# Comparing antibody variants against a winged helix-turn-helix protein

The target is a winged helix-turn-helix domain-containing protein from Bacteroidales, and the sequence here may be a single domain of it. The site is mostly helical, with adjoining loops, and mixes charged, polar and hydrophobic residues.

Target sequence: MDKNRIGQNAGILWHVMDSNRDNRVWNMEDLRQASGLNEPDFYAAIGWLARENKVDFGEDGITHRDTVGLLVEFFH

The binder is an antibody Fv, made of heavy and light variable domains.

Starting design: VH: QVQLQESGPGLVKPSQTLSLTCSFSGFSLSDSTIQIGWIRQPSGKGLEWLAYIFGNDEKGYNPSLKSRLTISKDTSKNQVSLKITSVTAADTAVYFCARPFDLGYAYWGQGTLVTVSS VL: DIQMTQSTSSLSASVGDRVTITCRASQLIAKIVAWYQQKPGKAVKLLIYYADTLQSGVPSRFSGSGSGTDYTLTISSLQQEDFATYFCQQHLRLPFTFGQGTKLEIK

Predicted structure:
């Protein structure tokens, strides 16, 4: 595990989420499967994005599963 | 250069265990990020995904077949194995191993035919 | 399981035609779709991933599009070597299911 791999994997996750504007909030496991990353690499990349304040976390109100979504801010 | 090649018994009798091996080159499963998957295709039919394994031994199985499937790896031999227990004629297919790159299976073997017959 | 349906099992076309092959998912799949080409005696070839991104080395006449549950593969000017069977695949959730395939034949 090194910083370059974590950064590259974070880019993959960001691309998947950013390119799908209709799905702003992801079930955490769905995003992991979609990314093709193994579990440790996925959570390291999630942590990278969280530290950069690019994602936020939540819980699905129906299934009670963990969720993640891109932070969207509008400033003028 | 990434290459994958499947090998199997050719013919297996019903109720026996089918054992398949994917031998590969150009990469190693000592890299925990690399995945190998198994896909099969019955004659004249579509593709069915079976299982994957990562270099860190993380595994996933097709839920409809999970009780009969075992995927494993031998990192030093550059091999991944798939076992299917209690085979029937429905398990007759061409079996492929494949490796993803980015968001798709980019590298495939040529496939190996396995026939289940008495 | 997420079902992937290719409603057309066989399609006839001529060299130079524009061809569109469709795939429908039983649930929203967030563009987590790949397209593959299969020819007898050759390894399966990845064409498109993430619904619309062209795999390296694939000719630019191939393109993908779609969102939600409806996805398409388009060949803008069909070539002789493009006569093959085409499959879509979702890899959002296990099992990573394929469509039944669309065989593209010479008209």
């Amino acid at each position: 595990m090194d910083k370059n791999r974590i950064g590259q994997n974070a880019g993959i996750l960001w691309h998947v989420m950013d390119s799908n504007r209709d799905n702003r909030v992801w079930n955490m496991e769905d995003l992991r499967q979609a990314s093709g990353l193994n579990e440790p690499d996925f959570y390291a990349a999630i942590g990278w994005l969280a530290r950069e304040n690019k994602v936020d976390f939540g819980e699905d109100g129906i299934t009670h599963r963990d969720t993640v979504g891109l932070l969207v801010e509008f400033f003028h | 250069q990434v290459q994958l090649q499947e090998s199997g018994p050719g013919l297996v009798k019903p109720s026996q265990t089918l054992s398949l091996t994917c031998s590969f080159s150009g990469f190693s499963l000592s890299d925990s990020t690399i995945q190998i998957g198994w896909i099969r295709q019955p004659s004249g039919k579509g593709l069915e995904w079976l299982a994957y394994i990562f270099g860190n031994d993380e595994k996933g199985y097709n839920p409809s077949l999970k009780s009969r499937l075992t995927i494993s790896k031998d990192t030093s031999k550059n091999q991944v194995s798939l076992k299917i227990t209690s085979v029937t004629a429905a398990d007759t297919a061409v079996y492929f191993c494949a490796r993803p790159f980015d968001l798709g299976y980019a590298y495939w073997g040529q496939g190996t035919l396995v026939t289940v017959s008495s | 399981d997420i079902q992937m349906t290719q409603s057309t099992s066989s399609l006839s076309a001529s060299v130079g035609d524009r061809v569109t092959i469709t795939c429908r998912a039983s649930q929203l799949i967030a563009k987590i779709v790949a397209w593959y080409q299969q020819k007898p005696g050759k390894a399966v070839k990845l064409l498109i991933y993430y619904a619309d991104t062209l795999q390296s080395g694939v000719p630019s006449r191939f393109s993908g599009s779609g969102s939600g549950t409806d996805y398409t593969l388009t060949i803008s000017s069909l070539q002789q070597e493009d006569f093959a069977t085409y499959f879509c695949q979702q890899h959002l959730r296990l099992p990573f299911t394929f469509g039944q395939g669309t065989k593209l034949e010479i008209k």

Numbering runs sequentially along each chain rather than by an antibody scheme. Binder residues are marked heavy or light. Every structure and binding outcome here is computed, not measured. Each trial alters the working design, meaning the best so far, and is compared with it.

## 1. Heavy D31S/T33N

Does the heavy D31S/T33N variant gain or lose affinity?

Result: It loses predicted affinity.

In CDR-H1, heavy Thr33 rests against target Arg5, while heavy Asp31 has no steady partner. Asparagine may fit less well beside Arg5, but the variant cannot be placed reliably, and neither substitution is tested alone.

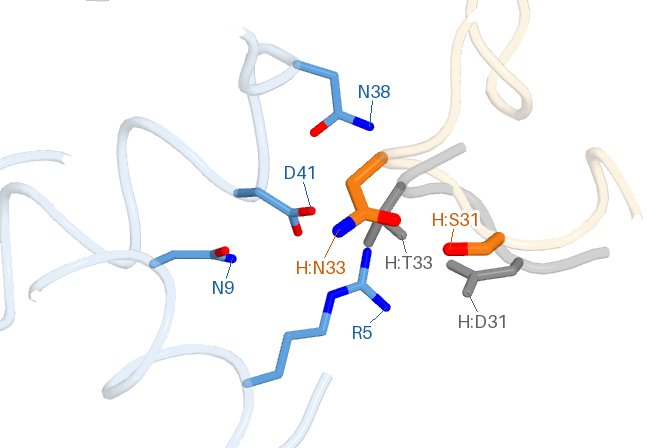
Heavy D31S/T33N near target Arg5, Asn38 and Asp41, with old side chains gray, new ones orange and target residues blue. The close-ups each come from a single predicted structure, whose polar contacts are dashed; only those that persist from model to model count as bonds in the text.

## 2. Light A30S/I32Y

Should light A30S/I32Y bind worse than the working design?

Result: Yes, it is predicted to bind worse.

Light Ala30 and light Ile32 both touch target Trp26, and the former hydrogen-bonds through its backbone to target Asn20. Larger, more polar side chains may disturb this CDR-L1 patch, although the variant's pose is too uncertain to show how.

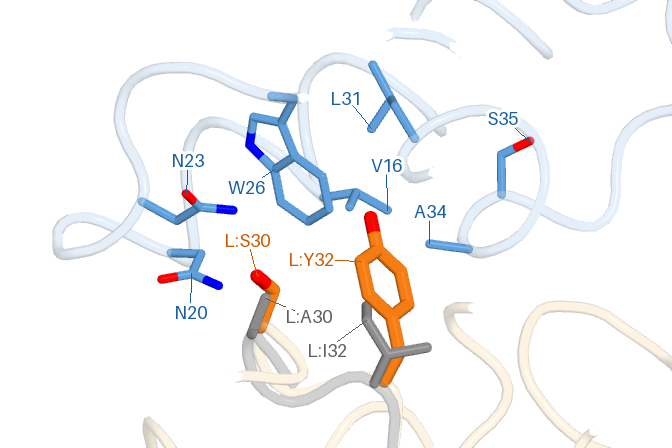
Light A30S/I32Y laid onto the earlier pose, beside target Asn20, Trp26 and Ala34.

## 3. Heavy F54V and light R93K

Does the variant with heavy F54V and light R93K lose affinity?

Result: Yes, predicted affinity is lost.

Heavy Phe54 covers target Leu37 and Asn38, and light Arg93 forms a salt bridge with target Asp30. Valine lacks the ring's reach, while lysine keeps the charge in a different shape. Either could matter, and no dependable pose emerges.

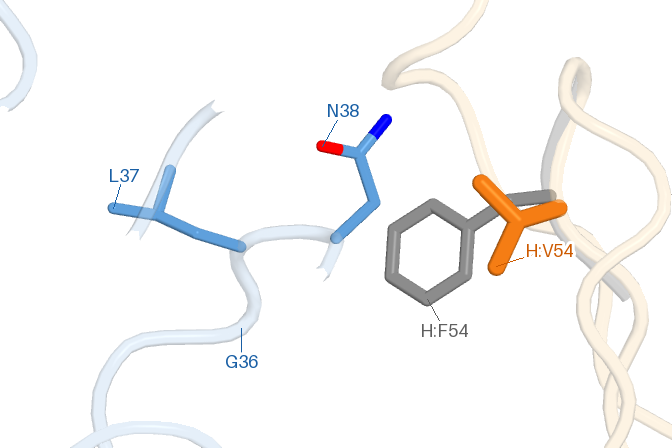
Heavy F54V laid onto the earlier pose, beside target Gly36, Leu37 and Asn38.

## 4. Heavy F54Y and light H91S

True or false: heavy F54Y with light H91S changes binding very little.

Result: False; modelled binding deteriorates.

Tyrosine adds a hydroxyl to the ring lying against target Leu37 and Asn38. Serine replaces light His91, which only grazes target Gln33 and Ala34. The hydroxyl may be awkward to bury, or the histidine may support its own loop; an uncertain pose leaves both possibilities open.

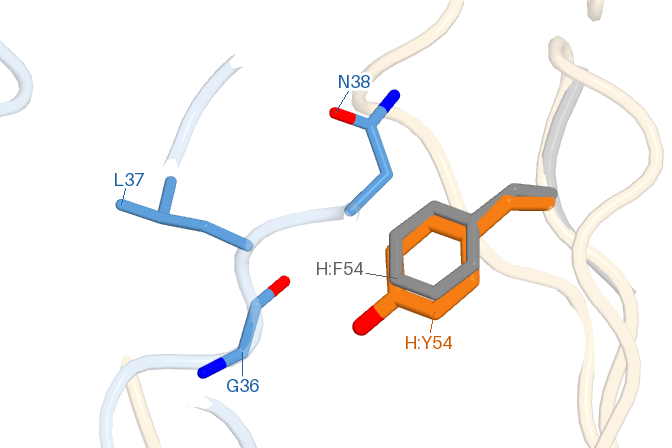
Heavy F54Y overlaid on the earlier pose, with target Gly36, Leu37 and Asn38.

## 5. Heavy T33S/D102L

How does predicted affinity respond to heavy T33S/D102L?

Result: It rises, and this variant becomes the working design.

Heavy Asp102 in CDR-H3 has no stable contact, whereas leucine there meets target Ile12. Heavy Ser33 gives up threonine's packing against target Arg5 and only brushes Arg5, Asn38 and Asp41. Trading a charge for a hydrophobic contact is a plausible explanation, but the gain belongs to the pair.

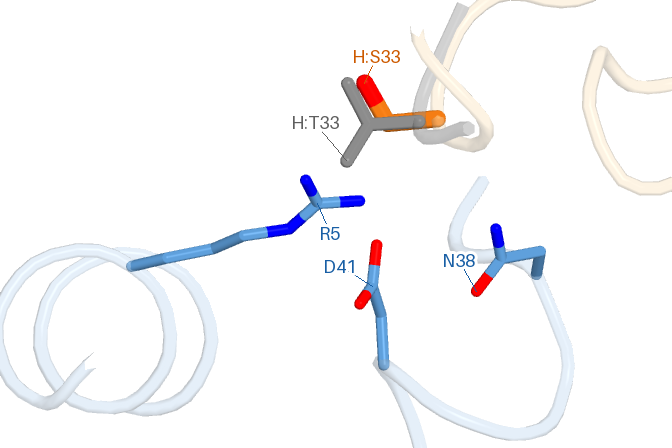
Heavy T33S beside target Arg5, Asn38 and Asp41.

## 6. Heavy Y52N

Would heavy Y52N make this binder worse or better?

Result: Worse, according to the prediction.

Heavy Tyr52 in CDR-H2 hydrogen-bonds to target Gln33. Asparagine can also form hydrogen bonds, but it is much shorter and probably cannot span the gap. The variant has no reliable pose to confirm this.

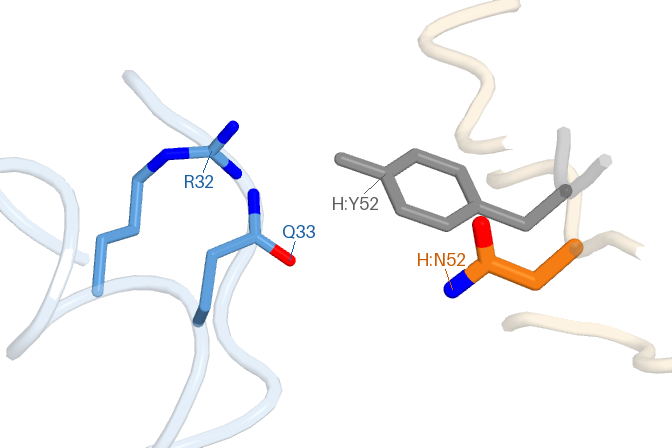
Heavy Y52N near target Arg32 and Gln33.

## 7. Light L92K

Does light L92K bring a gain or a loss of affinity?

Result: A loss is predicted.

Light Leu92 in CDR-L3 lies against target Asp30. Lysine might seem a natural partner for that acid, yet the variant finds no convincing placement. Leucine's compact, branched shape may matter more here than an opposite charge.

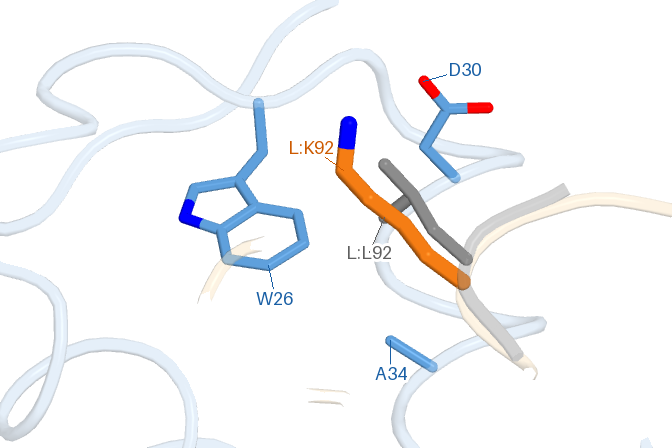
Light L92K near target Trp26, Asp30 and Ala34.

## 8. Heavy Y52F/E58A

Should we expect heavy Y52F/E58A to bind worse than the working design?

Result: Yes, predicted binding is far worse.

Phenylalanine lacks the hydroxyl that heavy Tyr52 offers target Gln33. Alanine removes the carboxylate of heavy Glu58, which pairs with target Arg32 and hydrogen-bonds to the backbone of target Glu39. These losses presumably outweigh any relief of repulsion between the glutamates, though the new pose is unresolved.

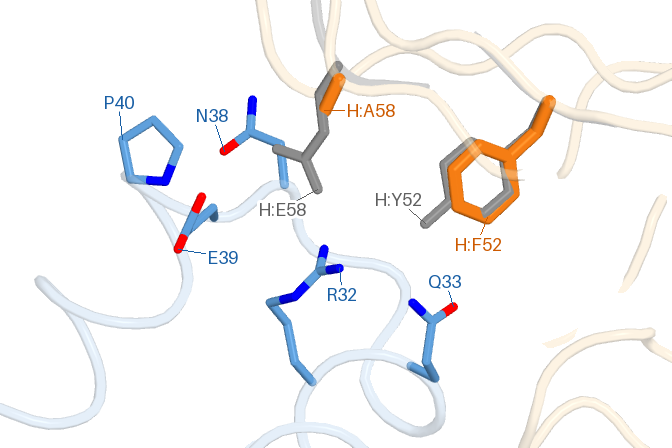
Heavy Y52F/E58A laid onto the earlier pose, beside target Arg32, Gln33 and Glu39.

## 9. Heavy L103I and light Y50Q

Does the variant with heavy L103I and light Y50Q lose affinity?

Result: No, it gains predicted affinity, and both substitutions carry forward.

Heavy Leu103 contacts target Ala34 and Ser35; isoleucine retains only Ala34. Light Tyr50 sits against target His15 and Val16, whereas glutamine merely skims these and Ser19. Packing decreases at both positions, so the contacts do not explain the gain.

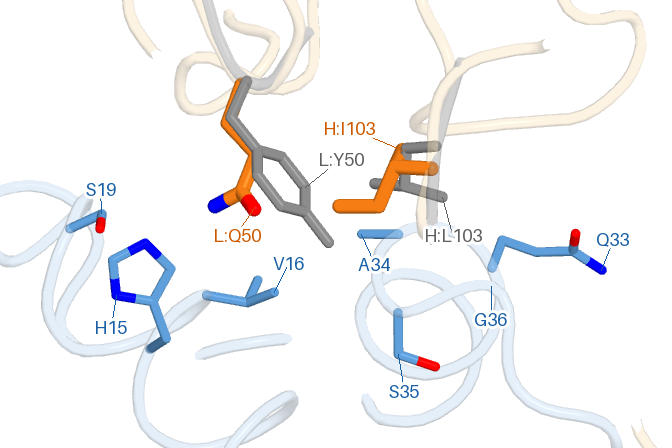
Heavy L103I and light Y50Q with target His15, Val16, Ser19, Ala34 and Ser35.

## 10. Heavy S32L and light F96Y

True or false: heavy S32L with light F96Y changes binding very little.

Result: True in the prediction, and the working design stays as it is.

Heavy Leu32 loses serine's hydrogen bond to target Arg5 but keeps the backbone bond to target Asn38. Light Tyr96 hydrogen-bonds to target Gln33, where phenylalanine simply packs. Elsewhere, heavy Asp31 gains a salt bridge with target Arg5, light His91 meets target Ala34, and heavy Glu58 loses its packing against target Glu39. Gains and losses may cancel.

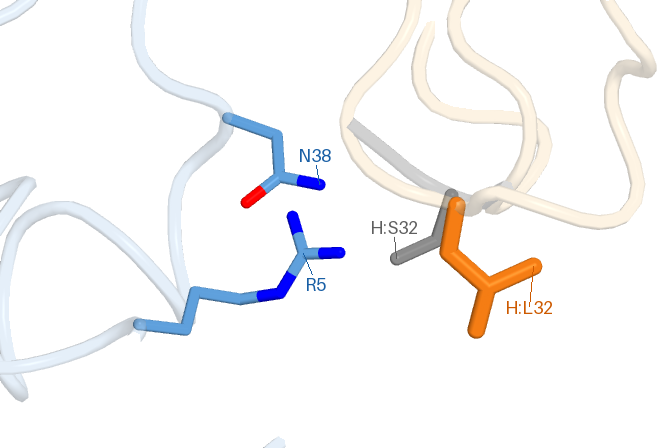
Heavy S32L beside target Arg5 and Asn38.

## 11. Heavy P100R

What happens to predicted affinity with heavy P100R?

Result: It rises, and the substitution joins the working design.

Heavy Pro100 makes no lasting target contact. Arginine hydrogen-bonds to the backbone of target Gln33 and Ala34 and lies against Gly36. Carbonyls exposed at the end of a helix suit a long, positive hydrogen-bond donor, which probably explains the gain. Heavy Tyr52 also gains packing against target Gln33, as does heavy Phe54 against target Gly36.

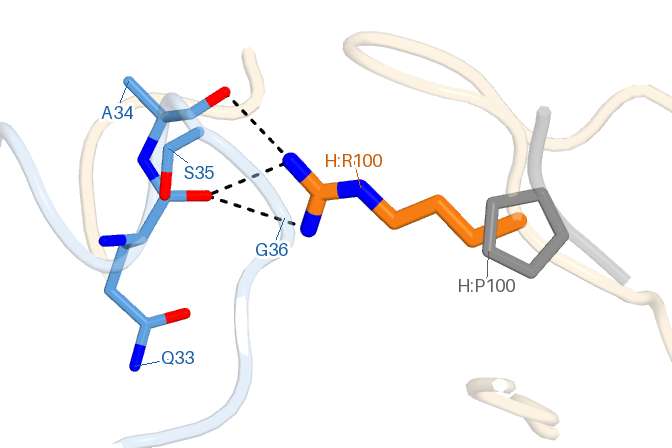
Heavy P100R with target Gln33, Ala34, Ser35 and Gly36.

## 12. Heavy R100K and light L92D

Would heavy R100K with light L92D make binding worse or better?

Result: Far worse, as modelled.

Lysine lacks the broad guanidinium group with which heavy Arg100 engages the target backbone. Aspartate replaces light Leu92 beside target Asp30, inviting repulsion. Both could hurt, but their shares are unknown and the variant has no trustworthy pose.

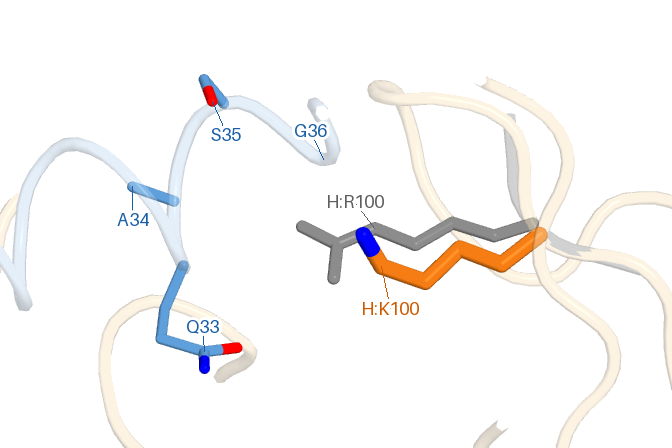
Heavy R100K overlaid on the earlier pose, near target Gln33, Ala34 and Gly36.

## 13. Light R93K/L94I

Does the light R93K/L94I variant gain or lose affinity?

Result: It loses affinity in the prediction.

Light Lys93 preserves arginine's packing and salt bridge with target Asp30. Light Ile94, however, scarcely reaches target Gln33, against which leucine rests, and light Lys31 loses contact with target Asn20. Looser packing may be responsible, though neither substitution is isolated.

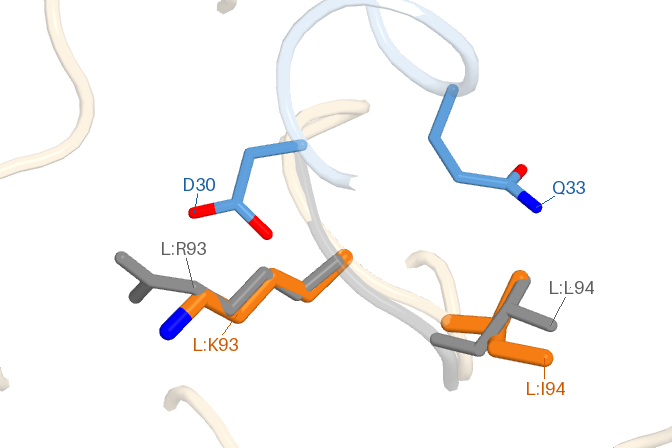
Light R93K/L94I beside target Asp30 and Gln33.

## 14. Light A30N/R93L

Should light A30N/R93L bind worse than the working design?

Result: Yes, weaker binding is expected.

Light Asn30 keeps alanine's contacts and adds packing and a side-chain hydrogen bond to target Asn20. Light Leu93 cannot form arginine's salt bridge with target Asp30, and heavy Tyr52 loses its packing against target Gln33. The additions apparently fail to offset the losses.

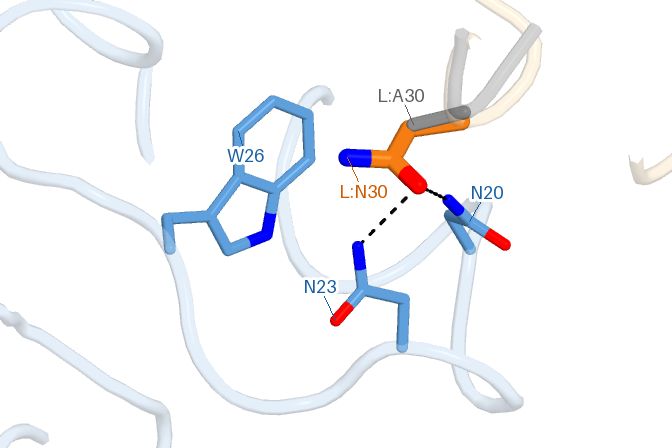
Light A30N with target Asn20, Asn23 and Trp26.

## 15. Heavy R100Y

Does the heavy R100Y variant lose affinity?

Result: Yes, the predicted loss is large.

Tyrosine still touches target Gly36 but lacks arginine's hydrogen bonds to the backbone of target Gln33 and Ala34. Heavy Tyr52 and light Phe96 also stop packing against that glutamine. As a lone substitution, this suggests that bulk cannot replace arginine's charge and bonding geometry.

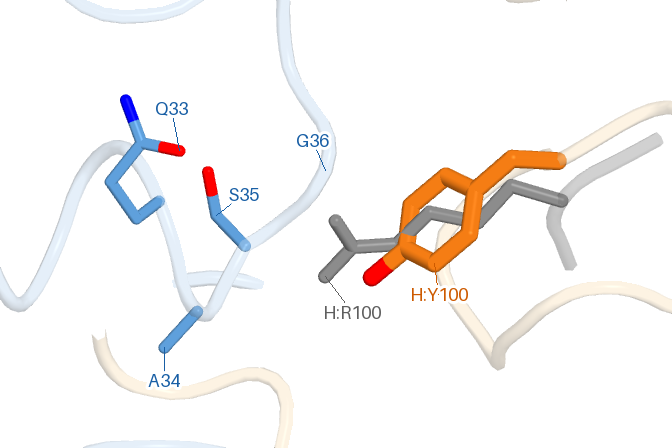
Heavy R100Y near target Gln33, Ala34 and Gly36.

## 16. Light I32F

True or false: light I32F changes binding very little.

Result: False; computed binding deteriorates sharply.

Phenylalanine keeps isoleucine's contacts with target Trp26 and Ala34 and also reaches Val16. Meanwhile, light Lys31 loses its packing against target Asn20, as does light Leu92 against target Asp30. The ring may wedge its neighbours away, which would also fit the paired trial with tyrosine here.

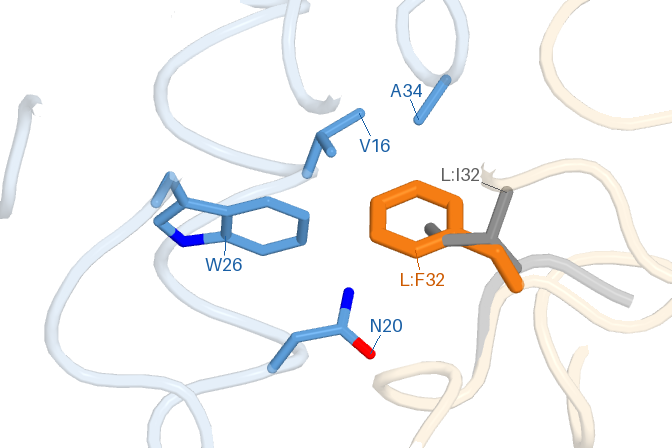
Light I32F among target Val16, Asn20, Trp26 and Ala34.

## 17. Light L92Y/L94H

How does predicted affinity respond to light L92Y/L94H?

Result: It falls.

Light Tyr92 contacts target Trp26 as well as Asp30, and light His94 adds hydrogen bonds to the existing packing against target Gln33. Further bonds appear to target Ser19 and Asn38. However, heavy Tyr52 loses its hold on target Gln33, and light Ala30 loses its backbone bond to target Asn20. The displaced interactions may be worth more than the new ones.

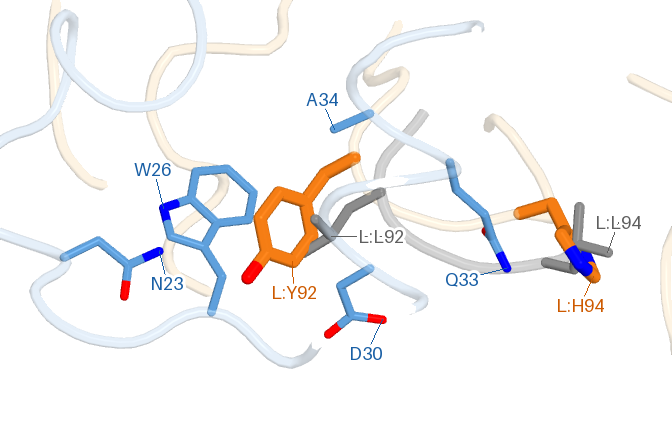
Light L92Y/L94H near target Trp26, Asp30 and Gln33.

## 18. Heavy S32H and light F96T

Would heavy S32H with light F96T make this binder worse or better?

Result: It is predicted to be worse.

Heavy His32 retains the backbone bond to target Asn38 but loses serine's bond to target Arg5. Light Thr96 gives up phenylalanine's packing against target Gln33, and heavy Tyr52 loses its packing there too. Since trial 10 tolerates losing the serine bond, albeit with gains elsewhere, a poorer fit around target Gln33 may contribute.

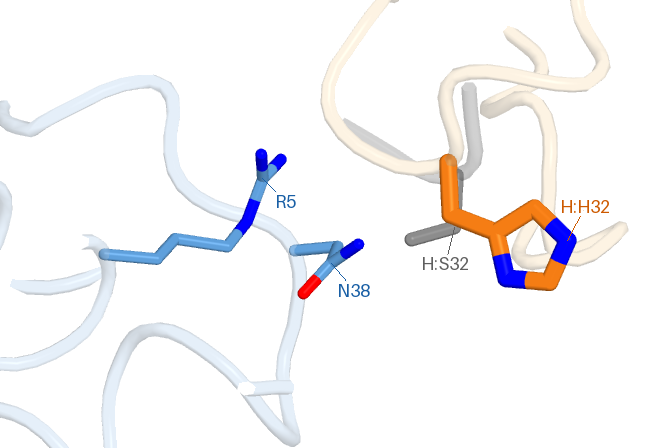
Heavy S32H beside target Arg5 and Asn38.

## What this target wants from a binder

The best design comes from trial 11 and carries heavy T33S/P100R/D102L/L103I with light Y50Q. It is predicted to bind far better than the start, with moderate confidence in the modelled interface.

Final design: VH: QVQLQESGPGLVKPSQTLSLTCSFSGFSLSDSSIQIGWIRQPSGKGLEWLAYIFGNDEKGYNPSLKSRLTISKDTSKNQVSLKITSVTAADTAVYFCARRFLIGYAYWGQGTLVTVSS VL: DIQMTQSTSSLSASVGDRVTITCRASQLIAKIVAWYQQKPGKAVKLLIYQADTLQSGVPSRFSGSGSGTDYTLTISSLQQEDFATYFCQQHLRLPFTFGQGTKLEIK

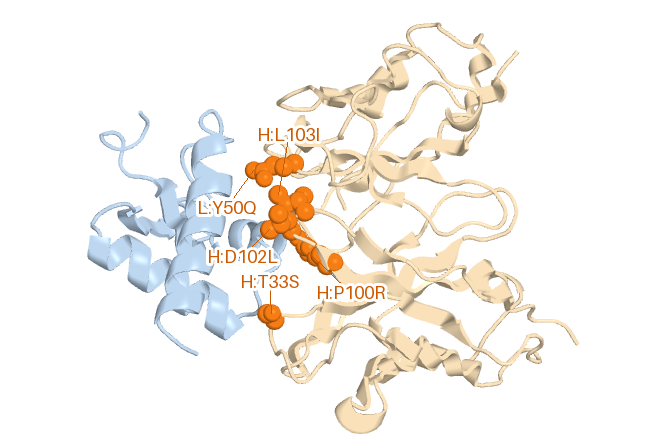
The whole final complex, with the target pale blue, the binder pale orange and side chains that differ from the start as orange spheres.

The predictions favor a binder that surrounds the target helix running through Asp30 to Ser35 and the loop after it. Arginine at heavy 100, bonding to the backbone at the helix end, outperforms both proline and tyrosine. Single substitutions also support tyrosine at heavy 52 for target Gln33, leucine at light 92 beside target Asp30, and isoleucine at light 32 against target Trp26 and Ala34.

Paired substitutions give less direct support to an acid at heavy 58 for target Arg32, a positive side chain at light 93 for target Asp30, and a hydrophobic one at heavy 102 for target Ile12. Heavy Phe54 covers the loop, while light Leu94 and light Phe96 flank target Gln33. Heavy Ser32 and light Ala30 supply backbone bonds to target Asn38 and Asn20, respectively.

The predictions discourage aromatic rings at light 32, charges at light 92, and removing the polar groups that reach target Arg32, Gln33 and the helix end. They favor preserving this fit over adding contacts that displace it.